Client: The target is L-2-amino-thiazoline-4-carboxylic acid hydrolase from Phocaeicola.

Target sequence: MKNIIGIAYEIGLWQELSARGWSPAELSIVTQKALKKLTLSSIPSEKISEIREMLCSPDYVRRIASASHVSTEDDWLFDCVLPNADDTFDVGMDIARCPVAELCSRIGVECFFPYFCVNDYITHDVLGIRLTRTRTLAHGASCCDFRLTKERGAADGAVVIRPEDLQEFTNNG

Starting minibinder: FFFFFFSHLELLKRIADLLEEEFSSESDEEVMRYFNFTEEELEKAKEMPKVLREVFKRYDKEFRKLQ

The predicted pose of the binder on its target:
């Protein structure tokens, strides 16, 4: 819970800037670029590979998913998803409850939450993890379907994700 | 999920500080190159630190209740 107050300030920032004529998509792009630079400066370079292996480890994800089921209703709730023979991802998470979603609803800023979730692509990319998703709680789906694939290359400084190009933004089903 | 790696509040404060530092000590062209901003994005980014400080002041009591 305590770690989400910074998210409230960021979304509040987005709400104020939107009132001054900025679209949420424009805010997302600028924030992605700034976030990439500052996330890279915040994680010691020698730790990036260690964190990538941990987050993409089925044993680790299974453990934290199990722990989420005994936590309170104010915490994350998710299941570990293991790949089948046809899958190309290393590990997945189906997130059924997100405290950020509940925070955004409580303070009346849920319209910005989908654009905040785009940051997940940037923070994973910095770690050399390709995140794919097809749906999110922010868009009214029953879960966020995170699928993680390890990639050896470091994040490309030119990677920018326009929200309208993401499946979760264009998949109005 | 990126909560596992850093405090988001501290990261947001560092974003604001870094943007102010760059705008006060570097040319617009240098800032654009560092962050890979277009001219339009740079113009938007110049307002972010000021607005963030207003958000901190205006909503401080409200958001601190969430701690």
């Amino acid at each position: 819970m305590k770690n989400i107050i910074g998210i409230a300030y960021e979304i509040g920032l987005w709400q104020e800037l939107s009132a001054r004529g900025w679209s949420p998509a424009e805010l997302s792009i600028v924030t992605q670029k700034a976030l990439k630079k500052l996330t890279l400066s915040s994680i010691p370079s020698e730790k990036i590979s260690e964190i990538r292996e941990m987050l993409c480890s089925p044993d680790y994800v299974r453990r934290i998913a199990s722990a989420s089921h005994v936590s309170t209703e104010d915490d994350w709730l998710f299941d570990c998803v293991l790949p089948n023979a046809d899958d190309t991802f290393d590990v997945g998470m189906d997130i059924a409850r997100c405290p950020v979603a509940e925070l955004c609803s409580r303070i009346g800023v849920e319209c910005f939450f989908p654009y905040f979730c785009v940051n997940d692509y940037i923070t994973h990319d910095v770690l050399g993890i390709r995140l794919t998703r097809t749906r999110t709680l922010a868009h009214g789906a029953s879960c966020c379907d995170f699928r993680l694939t390890k990639e050896r290359g470091a994040a490309d400084g030119a990677v920018v994700i326009r929200p309208e190009d993401l499946q979760e933004f264009t998949n109005n089903g | 999920f990126f909560f596992f790696f850093f405090s988001h509040l501290e990261l947001l404060k560092r974003i604001a500080d870094l943007l102010e530092e760059e705008f006060s000590s570097e040319s617009d062209e240098e800032v654009m190159r560092y962050f890979n901003f277009t001219e339009e994005e740079l113009e938007k980014a110049k307002e972010m630190p000021k607005v963030l400080r207003e958000v901190f002041k205006r909503y401080d009591k409200e958001f601190r209740k969430l701690q």

Consultant: All structures and binding outcomes here are computed, and none has been checked by experiment.

Client: What does Phe63Tyr do in the binder's third helix?

Consultant: It is predicted to be tolerated. Tyrosine rests against the target's Ile5, Ala8 and Tyr9 just as phenylalanine does, and its hydroxyl finds no partner on the target. The starting design remains the running best.

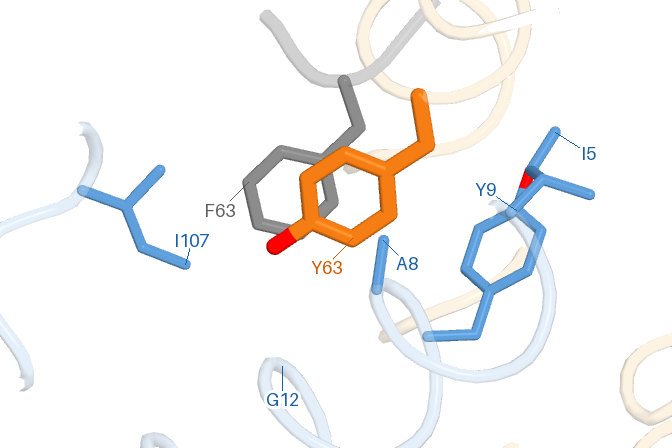
Phe63Tyr beside the target's Ile5, Ala8 and Tyr9, with the old side chain gray, the new one orange and target residues blue. Only one of the repeated predictions is pictured each time, with dashes for its possible hydrogen bonds; the text follows the consensus of the predictions, so the two can differ.

Client: And the same replacement in the second helix, Phe35Tyr?

Consultant: That design is predicted to bind more weakly. Either ring lies against the target's Ala34 and Lys37, while the binder's His8 loses touch with target Glu10. The hydroxyl may be awkward to accommodate here, though the contacts don't show why.

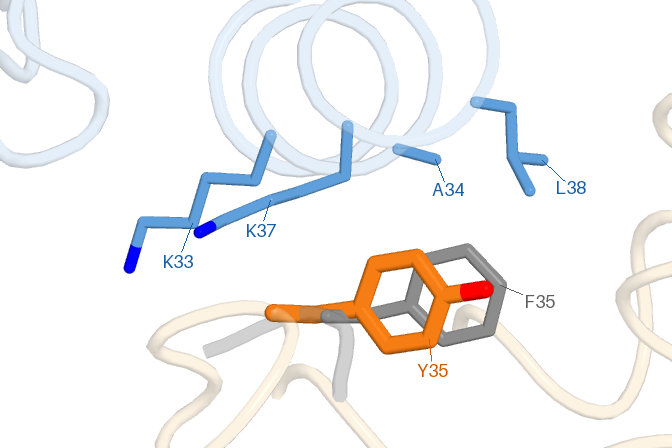
Phe35Tyr with the target's Lys33, Ala34, Lys37 and Leu38.

Client: What about Phe63Ile?

Consultant: Predicted binding is about the same. Isoleucine still reaches the target's Ile5, Ala8 and Tyr9, which suggests that this patch needs hydrophobic cover but not necessarily a ring. Phe63 stays.

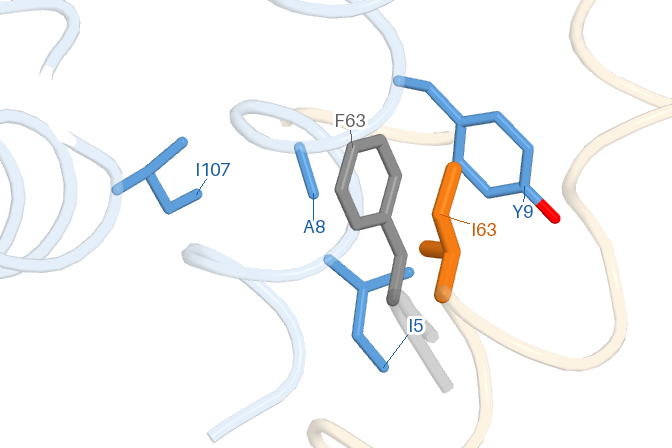
Phe63Ile near the target's Ile5, Ala8 and Tyr9.

Client: How does Glu41Tyr fare, also in the third helix?

Consultant: It is predicted to be severely damaging. Glutamate lies against the target's Val30 and forms a salt bridge with its Lys33. A bulky, neutral ring cannot supply that charge pairing, a plausible cause, but the variant's placement is too uncertain to describe new contacts.

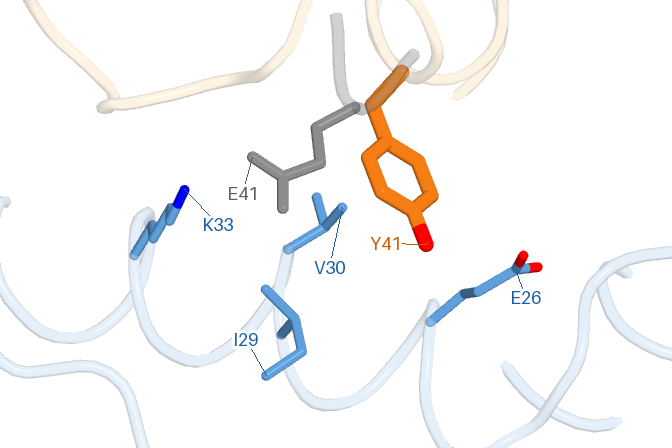
Glu41Tyr laid onto the earlier design's pose, near the target's Glu26, Ile29, Val30 and Lys33.

Client: What happens with Asn36Asp, in the loop after the second helix?

Consultant: The predicted effect is positive, and this becomes the running best. Both residues make a backbone hydrogen bond to the target's Lys33, and the added negative charge may suit that lysine, although no new salt bridge appears. Other contacts shift too: the binder's Phe6 now meets target Ser42, and its Leu18 meets target Lys37.

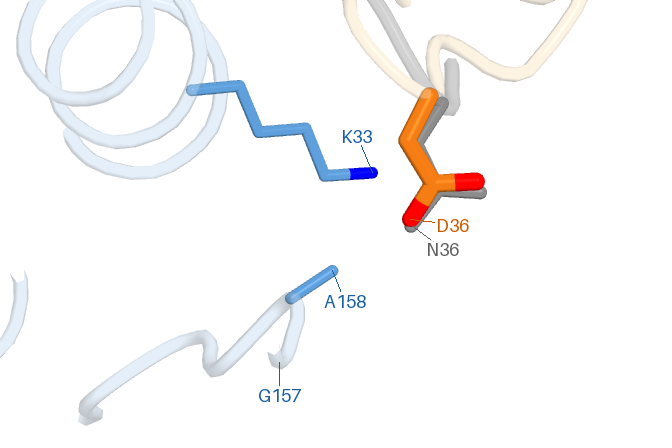
Asn36Asp with the target's Lys33, Gly157 and Ala158.

Client: With Asp36 in place, what about Phe35Val next door?

Consultant: It is predicted to impair binding greatly, and no reliable pose emerges. Valine is probably too short to span the target's Ala34 and Lys37 as the ring does, and it is less comfortable in a helix. Given the tyrosine result, this site seems to favor a large, wholly nonpolar side chain.

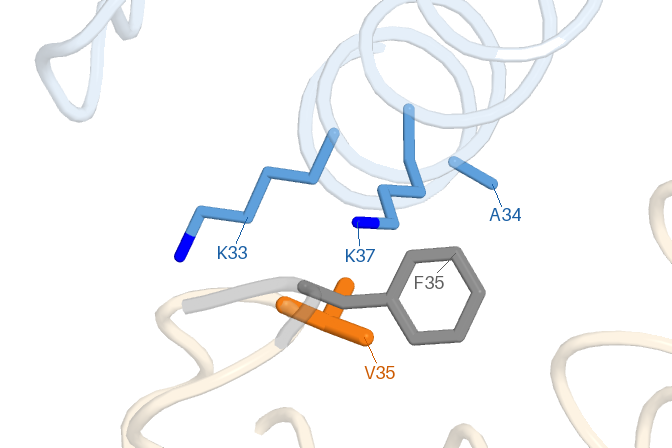
Phe35Val beside the target's Lys33, Ala34 and Lys37.

Client: What does Phe1Gln do at the binder's N-terminus?

Consultant: Predicted binding hardly changes, so Phe1 stays. Phenylalanine nestles among the target's Trp76, Ile95 and Phe146, with a backbone hydrogen bond to Asp120. Glutamine only grazes the target's Trp76, Phe116, Asn119 and Asp120, so the ring's packing appears dispensable.

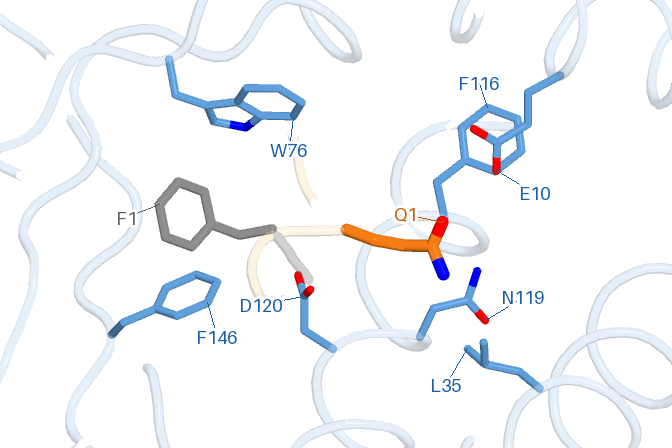
Phe1Gln among the target's Trp76, Phe116, Asn119, Asp120 and Phe146.

Client: And Phe1Glu?

Consultant: This one is predicted to bind more weakly. Glutamate holds no lasting contact with the target, and the binder's Phe4 and Phe6 lose target Leu55 and Ser42, respectively. Since the similarly sized glutamine is tolerated, charge is the likely problem, perhaps through repulsion from the target's Asp120.

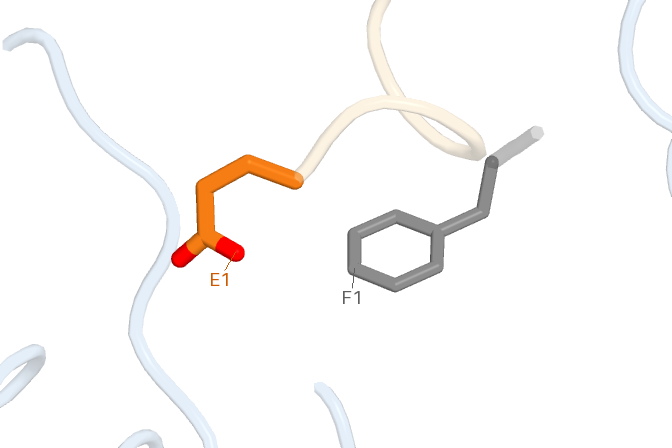
Phe1Glu with the old binder laid onto the new pose, and no target residue close enough to be drawn.

Client: How about Phe6Trp, further along that loop?

Consultant: It is predicted to be advantageous and joins Asp36 in the running best. Tryptophan sits against the target's Ser42, as phenylalanine does. Its broader ring may cover that surface more fully, but the contacts offer no clear explanation.

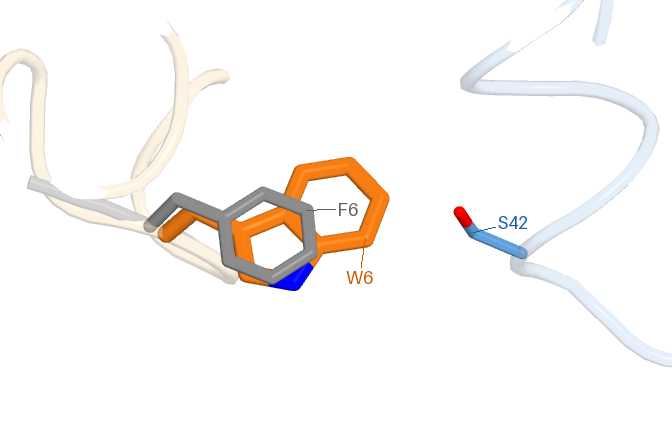
Phe6Trp beside the target's Ser42.

Client: What comes of Leu9Lys in the first helix?

Consultant: The design is predicted to bind more tightly, so Lys9 is carried forward too. Leucine only leans on the target's Tyr9, whereas lysine both leans on it and hydrogen-bonds to it. The binder's Asp60 also engages that tyrosine more closely, and its His8 gains target Trp76. A long carbon chain with a polar tip seems well matched to tyrosine's ring and hydroxyl.

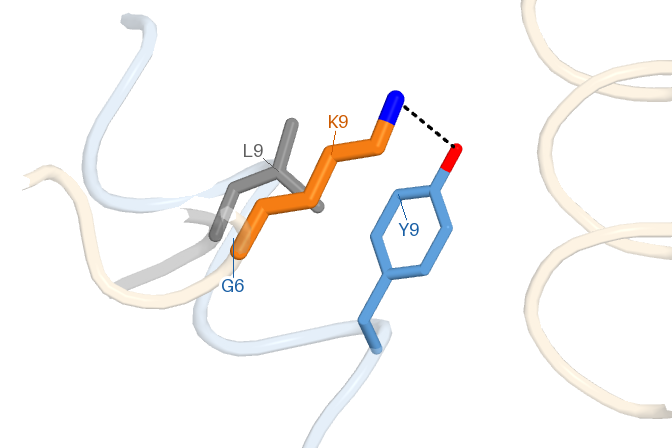
Leu9Lys with the target's Gly6 and Tyr9.

Client: What about Phe3Leu, near the N-terminus?

Consultant: The predicted effect is neutral, and Phe3 is kept. In the running best it has no consistent target partner, and leucine merely brushes the target's Trp76. The binder's Phe1 loses target Met93, Ile95 and Phe146 at no evident cost, while its Phe2 gains target Thr123.

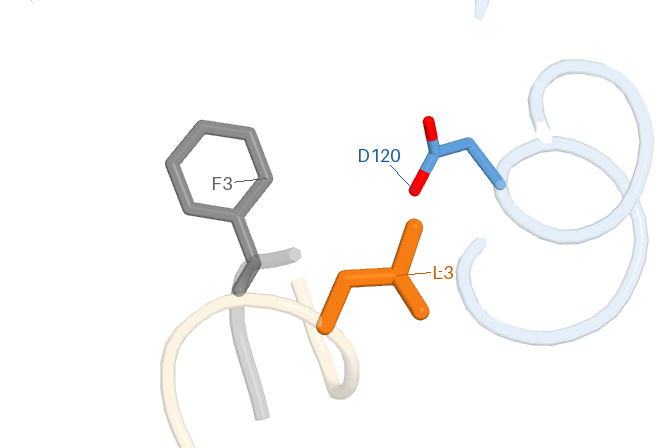
Phe3Leu near the target's Asp120, with the old binder laid onto the new pose.

Client: What does Phe1Gln do now that Trp6 and Lys9 are present?

Consultant: Again it is predicted to be tolerated, and the running best stands. Glutamine leaves the target's hydrophobic cluster of Trp76, Phe78, Met93, Ile95 and Phe146 and hydrogen-bonds to its Asn119. The binder's Phe2 takes over part of that cluster, which may compensate.

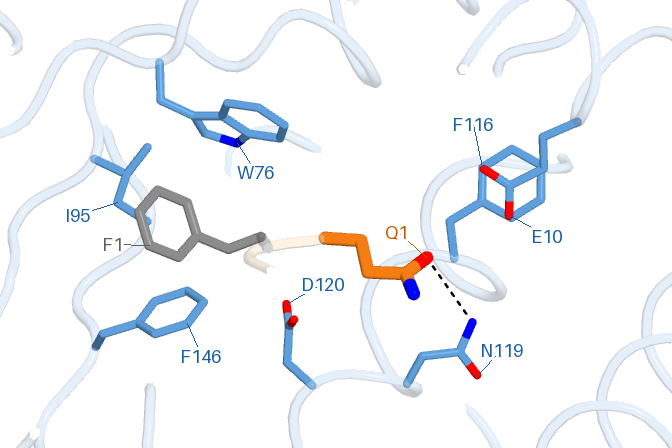
Phe1Gln with the target's Trp76, Ile95, Asn119, Asp120 and Phe146.

Client: And Arg14Ile, in the first helix?

Consultant: The predicted effect is strongly negative. Both side chains touch the target's Leu38, but the binder's Trp6 loses that leucine, its His8 loses target Trp76 and its Leu18 loses target Lys37. Despite some new contacts elsewhere, a short, branched residue may seat this helix less well than a long, flexible, charged one.

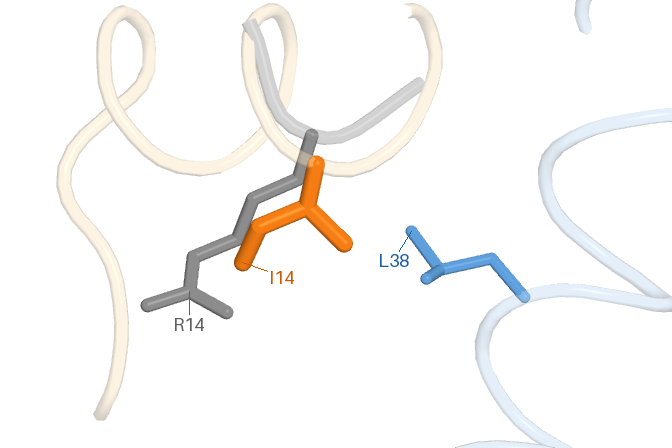
Arg14Ile beside the target's Leu38.

Client: How does Glu47Asp do in the third helix?

Consultant: It is predicted to impair binding. Glutamate lies against the target's Trp22 and hydrogen-bonds to it, while aspartate keeps no stable contact. The charge is the same, so the shorter reach is the likely cause.

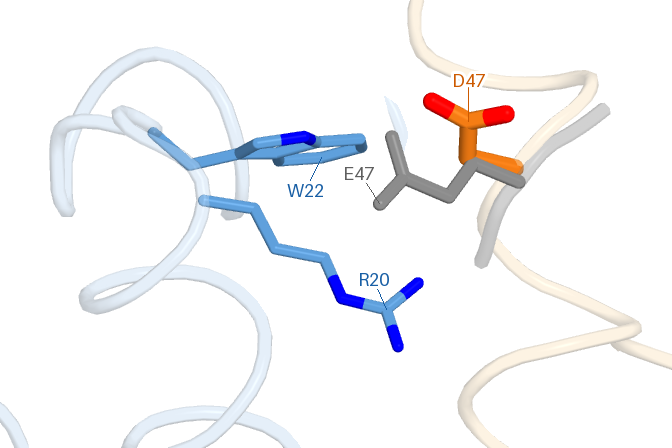
Glu47Asp near the target's Arg20 and Trp22.

Client: What about Phe56Ile, in the same helix?

Consultant: Weaker binding is predicted. Isoleucine still touches the target's Tyr9, but presumably offers it less surface than an aromatic ring does. Some distant contacts also slip, including the binder's Leu19 with target Ala34.

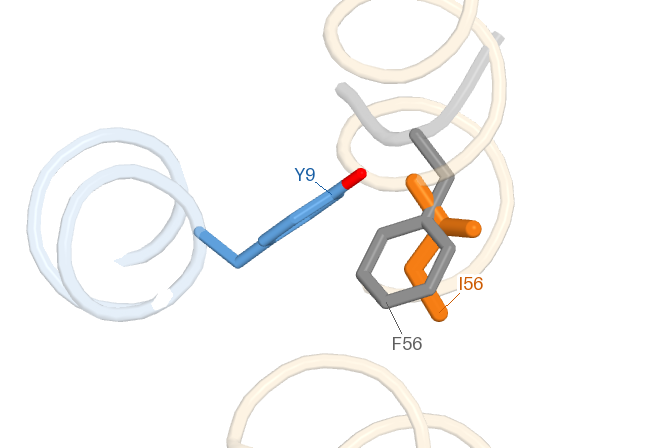
Phe56Ile beside the target's Tyr9.

Client: And Phe56Val?

Consultant: That design is predicted to bind far more weakly. Valine also keeps the contact with target Tyr9, while the binder's Leu11 loses target Leu35. The penalty grows as the side chain shrinks, suggesting that bulk matters here, either against the tyrosine or in supporting the binder's own fold.

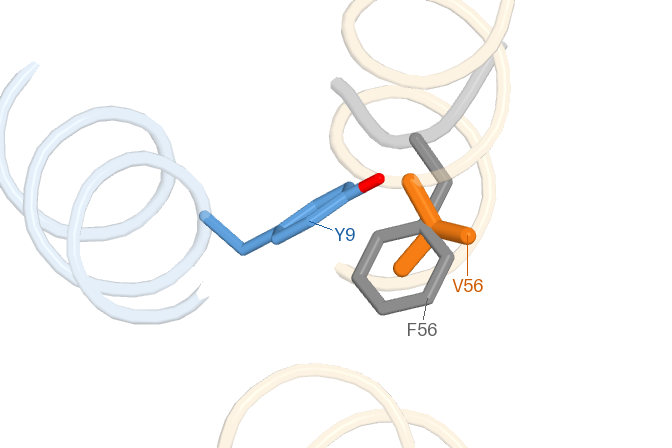
Phe56Val beside the target's Tyr9.

Client: What happens with Phe1Tyr?

Consultant: Predicted binding stays about level, so it is not adopted. Tyrosine trades the hydrophobic cluster for the target's Glu10, Phe116 and Asn119, hydrogen-bonding to the glutamate. Meanwhile, the binder's Phe2 picks up target Trp76.

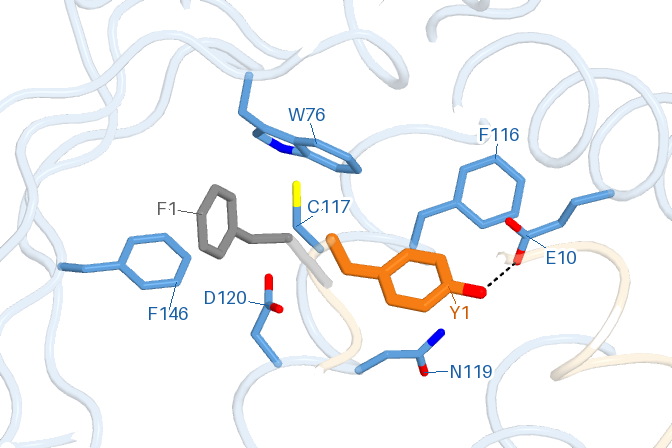
Phe1Tyr among the target's Glu10, Trp76, Phe116 and Asn119.

Client: And removing the side chain with Phe1Gly?

Consultant: This too is predicted to be tolerated, with no gain. Glycine gives up the ring's packing and forms a backbone-to-backbone hydrogen bond with the target's Phe116, while the binder's Phe2 settles against target Trp76, Phe78 and Met93. The terminus seems flexible enough to rearrange around several neutral residues.

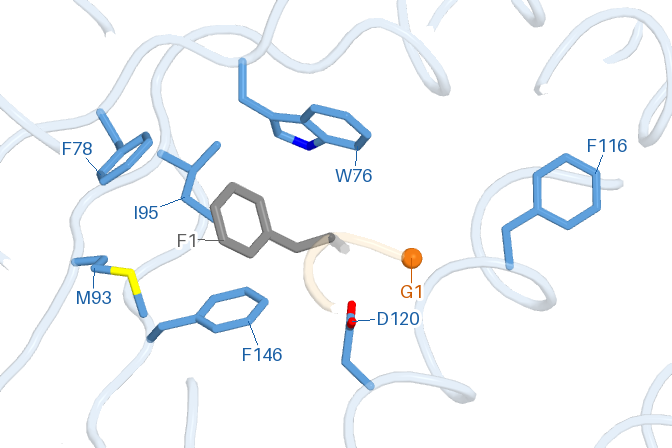
Phe1Gly with the target's Trp76, Phe78, Met93 and Phe116.

Client: Which design comes out best overall?

Consultant: Phe6Trp+Leu9Lys+Asn36Asp, which is predicted to bind much more tightly than the starting design, with a confidently modelled interface.

Its sequence is: FFFFFWSHKELLKRIADLLEEEFSSESDEEVMRYFDFTEEELEKAKEMPKVLREVFKRYDKEFRKLQ

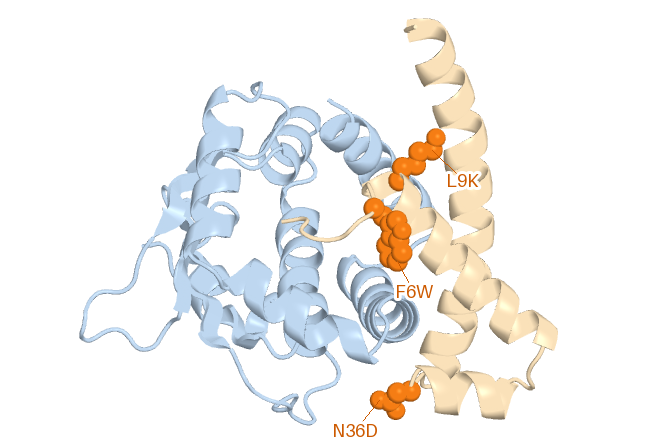
The whole final complex, with the target pale blue, the binder pale orange and side chains that differ from the start as orange spheres.

Client: So what does this target want from a binder?

Consultant: The predictions favor surrounding the target's Tyr9 with both packing and hydrogen bonds, supplied by the binder's Lys9, Phe56 and Asp60. Nearby, binder position 63 accepts phenylalanine, tyrosine or isoleucine. Along the target helix running from Lys33 to Ser42, they favor the binder's acidic Asp36 and Glu41 by the lysine, Phe35 across target Ala34 and Lys37, the long Arg14 at target Leu38, and Trp6 at target Ser42. Binder position 47 appears to need glutamate's length to reach target Trp22.

Binder positions 1 and 3 look forgiving, though glutamate at position 1 is disfavored. The predictions also argue against tyrosine at 35 or 41, aspartate at 47 and, above all, trading a large side chain at 14, 35 or 56 for a short, branched one.